Interviewer: The starting design is a 74-residue minibinder against a nitroreductase from Actinomycetes.

Target: MGFRALVLTTTGAKTGAERTTPVGYFPDEDGSWLIVASANGAAGNPGWYYNIGAHPDKVRAEVDGRTVAVAPQQLRGPEREAAWKRITAAAPRFAQYQKKTDRELPIIRLTPQY

Starting binder: GLSREQLQEAIIRLLRLKAEKGPSISSAFREPLQQAFVLFQESGGDSDNDRIEELLEEAAEYDSDAREILAEYQ

Predicted complex (target, then binder):
């Protein structure tokens, strides 16, 4: 079983401070990565989700020791649903996370900006 | 025991070590690091901190640089 984690760097929505956190990811087409705002057992979205929304031009991902700026895009509609099916097939635990909350778990595509 | 912030930092440093060493890191290092990462991501609050720390220490049994990293938090 592959072990896929990236180190996400965002800018605090209110503070402007740089924040780093490890996040599991799923490879997507064209070399992008999918991350899910599943939150750490909380009812609300994780802090990095709001940071990305506030400062989408200040997001970086470190994968395999290489840090690259990324363009984040929240998936919506049929595109989100297709990604969700792939994610839950690959990692069934995400279906269980979704059952624990009324919020639809956001899926963010991170596109590297080489 | 390590705080949640210290556990996050340690996990990031071990992920970077794994990337730096590539195939030369022991394959036995990966499983406990993965378990620590998954438990950290799934944990609410601080209730699992001791178990996460144990998993990081288990990973460090397989790499002396990882052991040195964890020793910094003692």
């Amino acid at each position: 079983m592959g072990f896929r984690a990236l180190v996400l760097t965002t800018t605090g929505a209110k503070t402007g401070a740089e924040r780093t956190t490890p996040v599991g990811y799923f490879p997507d087409e064209d070399g992008s990565w999918l991350i899910v705002a599943s939150a750490n057992g909380a009812a609300g979205n994780p802090g990095w989700y709001y940071n990305i929304g506030a400062h989408p031009d200040k997001v970086r991902a470190e994968v395999d020791g290489r840090t690259v700026a990324v363009a984040p895009q929240q998936l919506r509609g049929p595109e989100r649903e297709a990604a969700w099916k792939r994610i839950t097939a690959a990692a069934p635990r995400f279906a269980q996370y979704q059952k624990k909350t009324d919020r639809e778990l956001p899926i963010i595509r991170l596109t590297p900006q080489y | 025991g390590l705080s949640r912030e210290q556990l996050q930092e340690a996990i990031i440093r071990l992920l970077r070590l794994k990337a730096e060493k590539g195939p030369s890191i022991s394959s036995a290092f990966r499983e406990p690091l993965q378990q620590a990462f998954v438990l950290f991501q799934e944990s609410g609050g601080d209730s699992d901190n001791d178990r996460i720390e144990e998993l990081l220490e288990e990973a460090a049994e397989y790499d002396s640089d990882a052991r040195e990293i964890l020793a910094e938090y003692q």

How does it sit?

Designer: Nothing here is measured in a lab: structures are predicted, and each effect is judged by a computed score. On the binder's first helix, Gln8 hydrogen-bonds to target Thr20 and Thr21, Ile12 nestles against target Val7 and Thr20 through Pro22, and Arg16 forms a salt bridge with target Glu62. On the second helix, Leu33, Gln34 and Phe37 gather around target Phe3, while Glu42 reaches target Arg93 and Tyr97.

Interviewer: What happens with Ile12→Glu + Gln34→Ile + Phe37→Val in the binder?

Designer: A large predicted loss against the start, with no reliable placement on the target. Ile12 and Phe37 both cover the strand around target Pro22. Charging one and shrinking the other probably spoils that nonpolar fit, though the trial cannot separate the three changes.

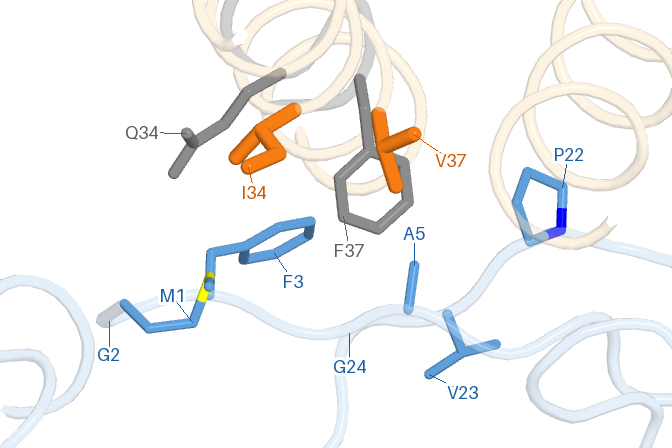
Phe37→Val and Gln34→Ile near target Phe3, Ala5 and Pro22, with old side chains gray, new ones orange and target residues blue. Throughout, dashed lines are the polar contacts of just the one model drawn; only those that persist from model to model count as bonds in the text.

Interviewer: And Ile12→Gln + Ala19→Tyr + Leu33→Trp?

Designer: Far inferior by the score, again without a dependable pose. Ile12 turns polar, while bulky rings replace Ala19 beside target Asp64 and Leu33 beside target Phe3. Poorer burial or crowding could be responsible.

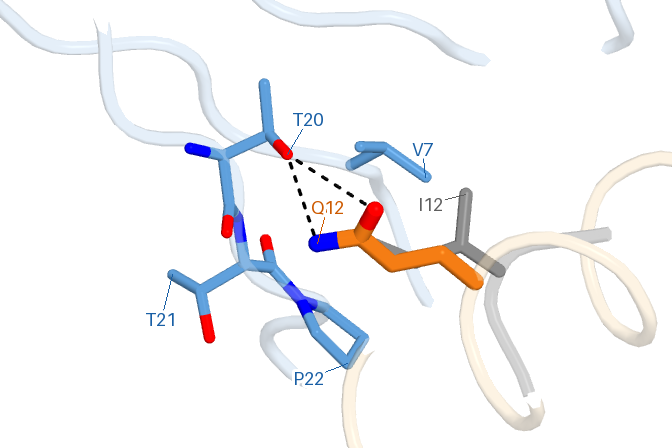
Ile12→Gln beside target Val7, Thr20, Thr21 and Pro22.

Interviewer: What about Glu42→Gln alone?

Designer: Essentially unchanged. Glutamine gives up the salt bridge to target Arg93 but still touches and hydrogen-bonds to target Tyr97, suggesting that the charge here is dispensable. Glu42 stays.

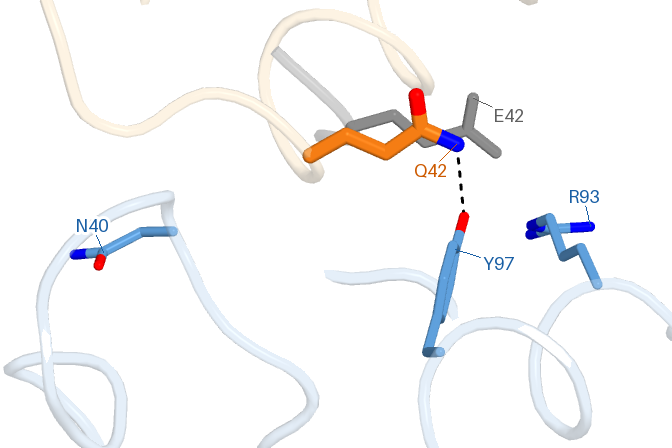
Glu42→Gln with target Asn40, Arg93 and Tyr97.

Interviewer: How does Arg16→Lys + Leu33→Phe + Gln41→Met fare?

Designer: It is predicted to bind more weakly. Lysine keeps the bridge to target Glu62, phenylalanine still meets target Phe3, and methionine, like Gln41, only grazes the surface. Binder Gln8 loses its hydrogen bond to target Thr21, while the backbone of binder Glu42 gains one to target Asn40. These contacts show no clear culprit.

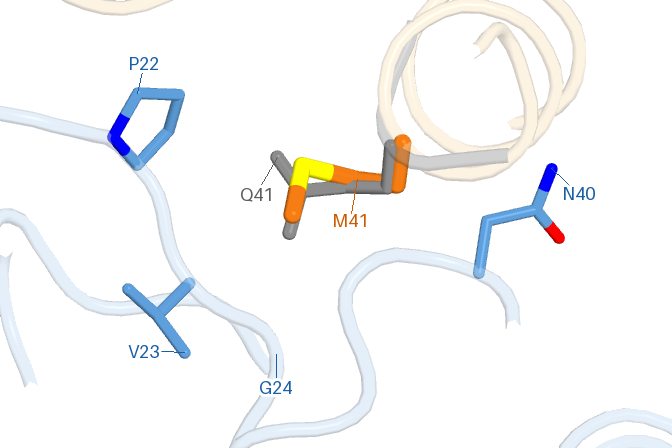
Gln41→Met near target Pro22, Val23, Gly24 and Asn40.

Interviewer: And Arg16→Tyr by itself?

Designer: The predicted loss is large, and the binder's position becomes uncertain. Arginine lies against target Glu62 and pairs with its negative charge. A neutral, rigid ring cannot form that salt bridge, which likely explains the result.

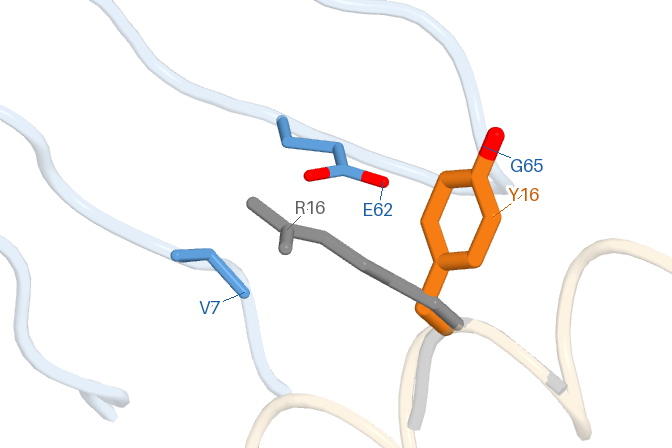
Arg16→Tyr beside target Val7, Glu62 and Gly65.

Interviewer: What does Pro32→Phe + Gln34→Glu do?

Designer: The score is about level. Neither residue at binder position 32 makes lasting contact, and Glu34 rests against target Phe3 as the similarly shaped glutamine does. Neither change is kept.

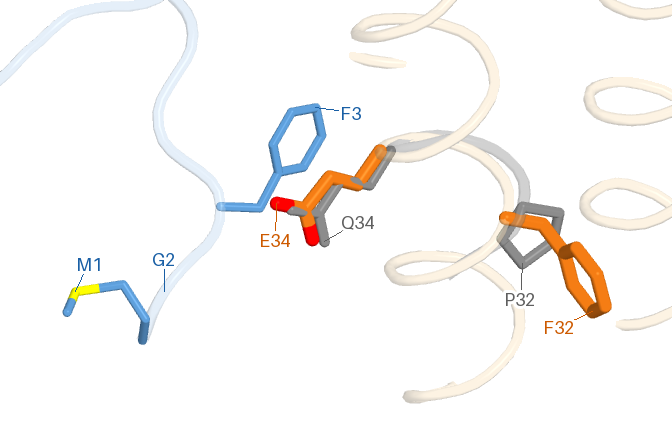
Gln34→Glu and Pro32→Phe with target Met1, Gly2 and Phe3.

Interviewer: How about Arg16→Leu + Ser43→Glu?

Designer: Predicted binding is much weaker, with no trustworthy pose. Leucine cannot pair with the charge of target Glu62, echoing the tyrosine result. Binder Ser43 bonds to target Asn40 through its backbone, which glutamate could also do, but that change may still contribute.

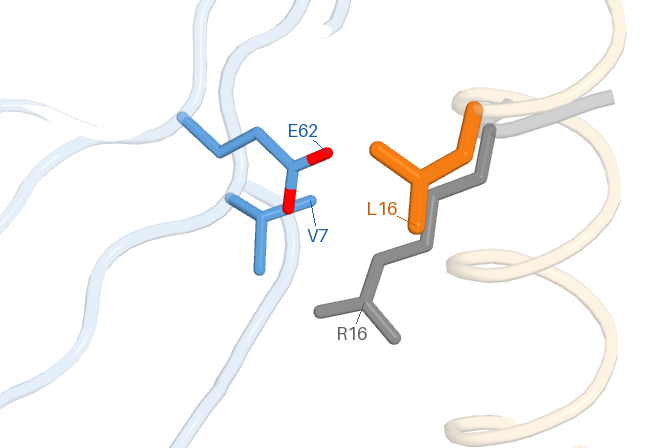
Arg16→Leu beside target Val7 and Glu62.

Interviewer: What comes of Leu33→Trp + Phe40→Asn + Gln41→Ile?

Designer: A large predicted loss, and the binder shifts. Ile41 settles against target Pro22 and Val23, while position 40 still only brushes that proline. Target Phe3 gains binder Val38 but loses binder positions 15, 18 and 33, and binder Ile11 leaves target Pro22. The new contacts apparently cannot compensate for dislodging part of the first helix.

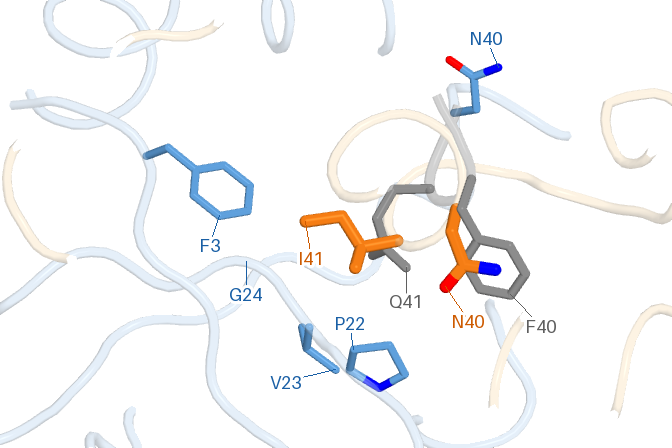
Gln41→Ile and Phe40→Asn near target Phe3, Pro22, Val23 and Asn40.

Interviewer: And Ile12→Met?

Designer: Inferior by the score. Methionine reaches the same target residues, Val7 and Thr20 through Pro22, and binder Glu42 adds a backbone hydrogen bond to target Asn40, so the contacts don't explain it. Perhaps branched isoleucine fits more snugly than a flexible chain.

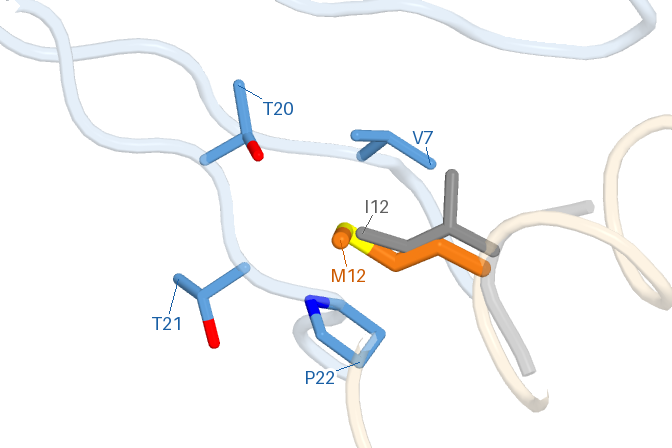
Ile12→Met against target Val7, Thr20, Thr21 and Pro22.

Interviewer: Where does Arg16→Val + Phe37→Tyr land?

Designer: Far below the start by the score, with no convincing placement. Valine cannot bridge to target Glu62, and tyrosine adds a hydroxyl where Phe37 fits among target Phe3, Ala5 and Pro22 through Gly24. Either could be costly.

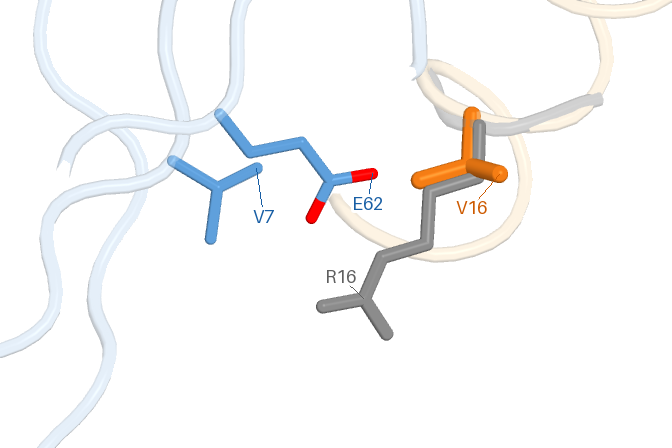
Arg16→Val, laid onto the earlier design's pose, near target Val7 and Glu62.

Interviewer: What about Phe37→Ser + Gln41→Trp + Ser43→Gln?

Designer: It is predicted to bind far more weakly, and its pose is unresolved. Small, polar serine probably leaves the patch under Phe37 uncovered, though the bulky tryptophan and the loop change may share the blame.

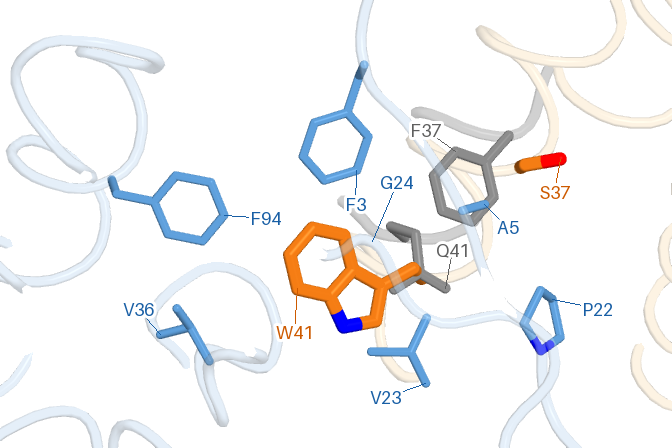
Gln41→Trp and Phe37→Ser near target Phe3, Ala5, Pro22 and Phe94.

Interviewer: And Leu7→Asn?

Designer: No appreciable difference. Neither side chain steadily touches the target. Elsewhere, the hydrogen bond from binder Gln8 to target Thr21 disappears, and one from the Glu42 backbone to target Asn40 appears. The start remains the best design so far.

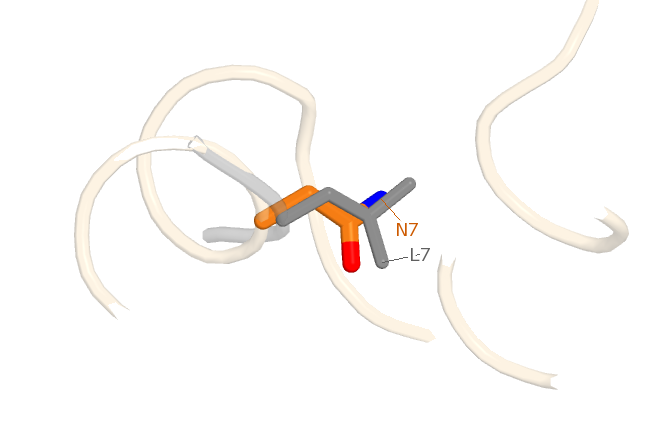
Leu7→Asn, with no target residue close enough to draw.

Interviewer: How does Arg4→Lys + Leu33→Val + Gln41→Arg compare?

Designer: Greatly inferior by the score, without a reliable pose. Binder Arg4 only skims target Asn40, so the other changes seem likelier causes. Valine may fall short of target Phe3, and Arg41 could be repelled by target Arg93.

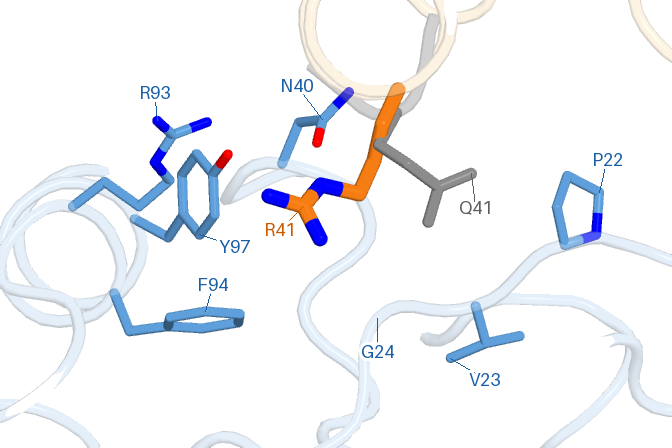
Gln41→Arg near target Gly24, Arg93, Phe94 and Tyr97.

Interviewer: What does Gln8→Asn do?

Designer: It brings a predicted gain and becomes the best design so far. Asparagine keeps the hydrogen bonds to target Thr21 and the backbone of target Thr20, though it no longer presses against target Thr21 and Pro22. A shorter amide may make those bonds with less flexibility to surrender.

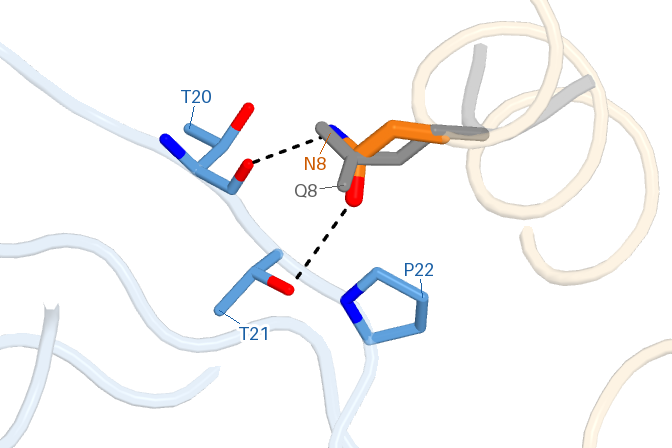
Gln8→Asn beside target Thr20, Thr21 and Pro22.

Interviewer: With Asn8 in place, what about Arg4→Glu?

Designer: The score hardly moves. In this design neither residue holds a contact with the target, which is presumably why reversing the charge matters little. Arg4 stays.

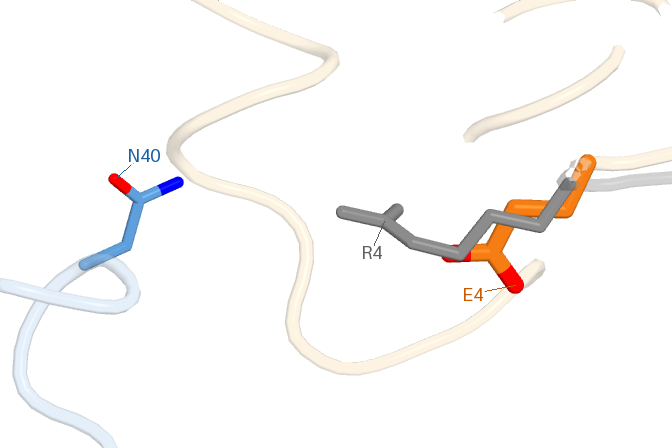
Arg4→Glu with target Asn40.

Interviewer: And Leu33→Phe + Gln41→Glu?

Designer: Superior by the score, so both carry forward. Phe33 keeps the contact with target Phe3. In the Asn8 design, Gln41 touches target Val23 and hydrogen-bonds to the backbone of target Gly24. Glutamate drops the former, keeps the latter and adds a salt bridge to target Arg93. Binder Val38 also meets that arginine, while binder Lys18 leaves target Phe3. The charge pair is a plausible cause, but neither change is isolated, and Phe33 also appears in an earlier predicted loss.

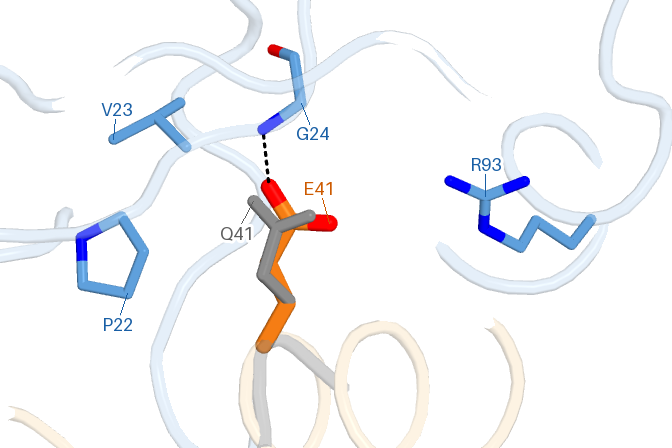
Gln41→Glu with target Pro22, Val23, Gly24 and Arg93.

Interviewer: On that design, what does Gln34→Glu + Val38→Ile give?

Designer: Roughly a tie, and neither is kept. Binder position 34 still leans on target Phe3, and position 38 on target Arg93, so both seem to tolerate a similar side chain.

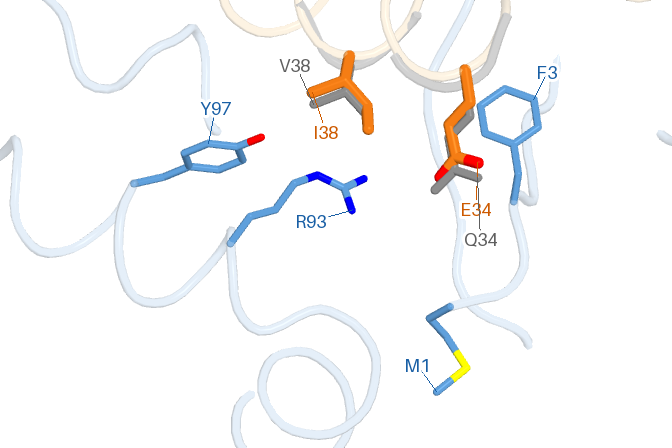
Val38→Ile and Gln34→Glu near target Phe3, Arg93 and Tyr97.

Interviewer: How about Leu2→Met + Leu15→Ile + Pro32→Lys?

Designer: This is predicted to bind more tightly than the best design so far, and all three are kept. Leu15 touches target Phe3 and Ala5, whereas isoleucine touches target Ala5 and Pro22, and binder Lys18 returns to target Phe3. Binder positions 2 and 32 make no steady contact before or after, so Ile15 is the likeliest contributor, though it is never tried alone.

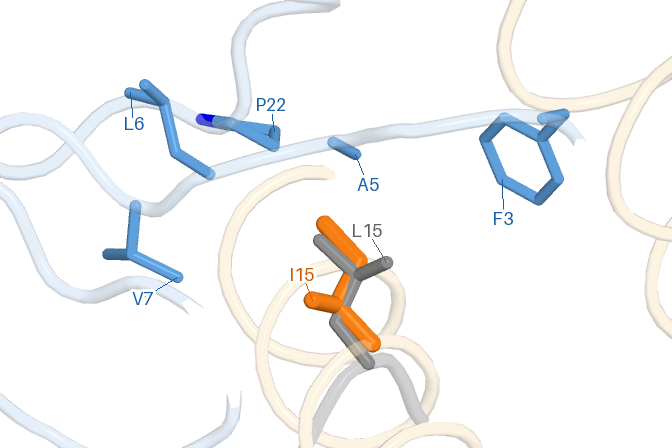
Leu15→Ile among target Phe3, Ala5, Val7 and Pro22.

Interviewer: Which design is best overall?

Designer: The one with Leu2→Met + Gln8→Asn + Leu15→Ile + Pro32→Lys + Leu33→Phe + Gln41→Glu. It is far superior to the start by the score, and its interface is confidently predicted.

Final binder: GMSREQLNEAIIRLIRLKAEKGPSISSAFREKFQQAFVLFEESGGDSDNDRIEELLEEAAEYDSDAREILAEYQ

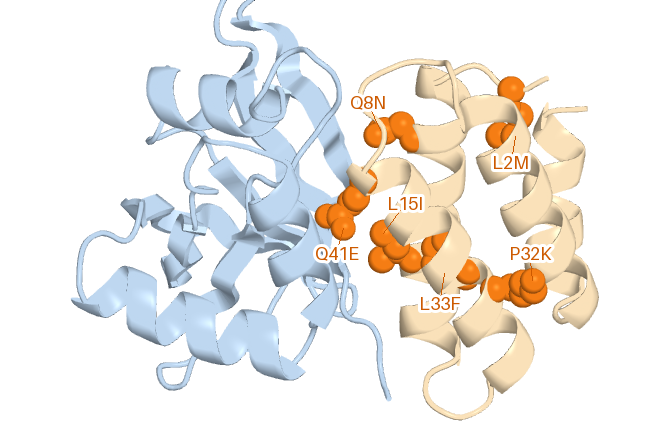
The whole final complex, with the target pale blue, the binder pale orange and side chains that differ from the start as orange spheres.

Interviewer: What does this target want from a binder?

Designer: The predictions favor a close nonpolar fit over target Phe3, Ala5, Val7 and Pro22, supplied by binder Ile11, Ile12, Ile15, Phe33, Phe37 and Phe40. Isoleucine is preferred even to methionine at position 12, while the case for Phe37 rests on its contacts and on combined changes.

Around that core, they favor a positive side chain at binder position 16 facing target Glu62, a short amide at 8 for the backbone of target Thr20, and glutamate or glutamine at 42 for target Tyr97. Glu41, introduced with Phe33, bonds to the backbone of target Gly24, although its salt bridge to target Arg93 is not evident in the final model.

They argue against an uncharged residue at binder position 16 and, less directly, against polar residues at 12, small ones at 37 and tryptophan at 33. Binder positions 4, 7 and 32, which make little contact, appear freer to vary.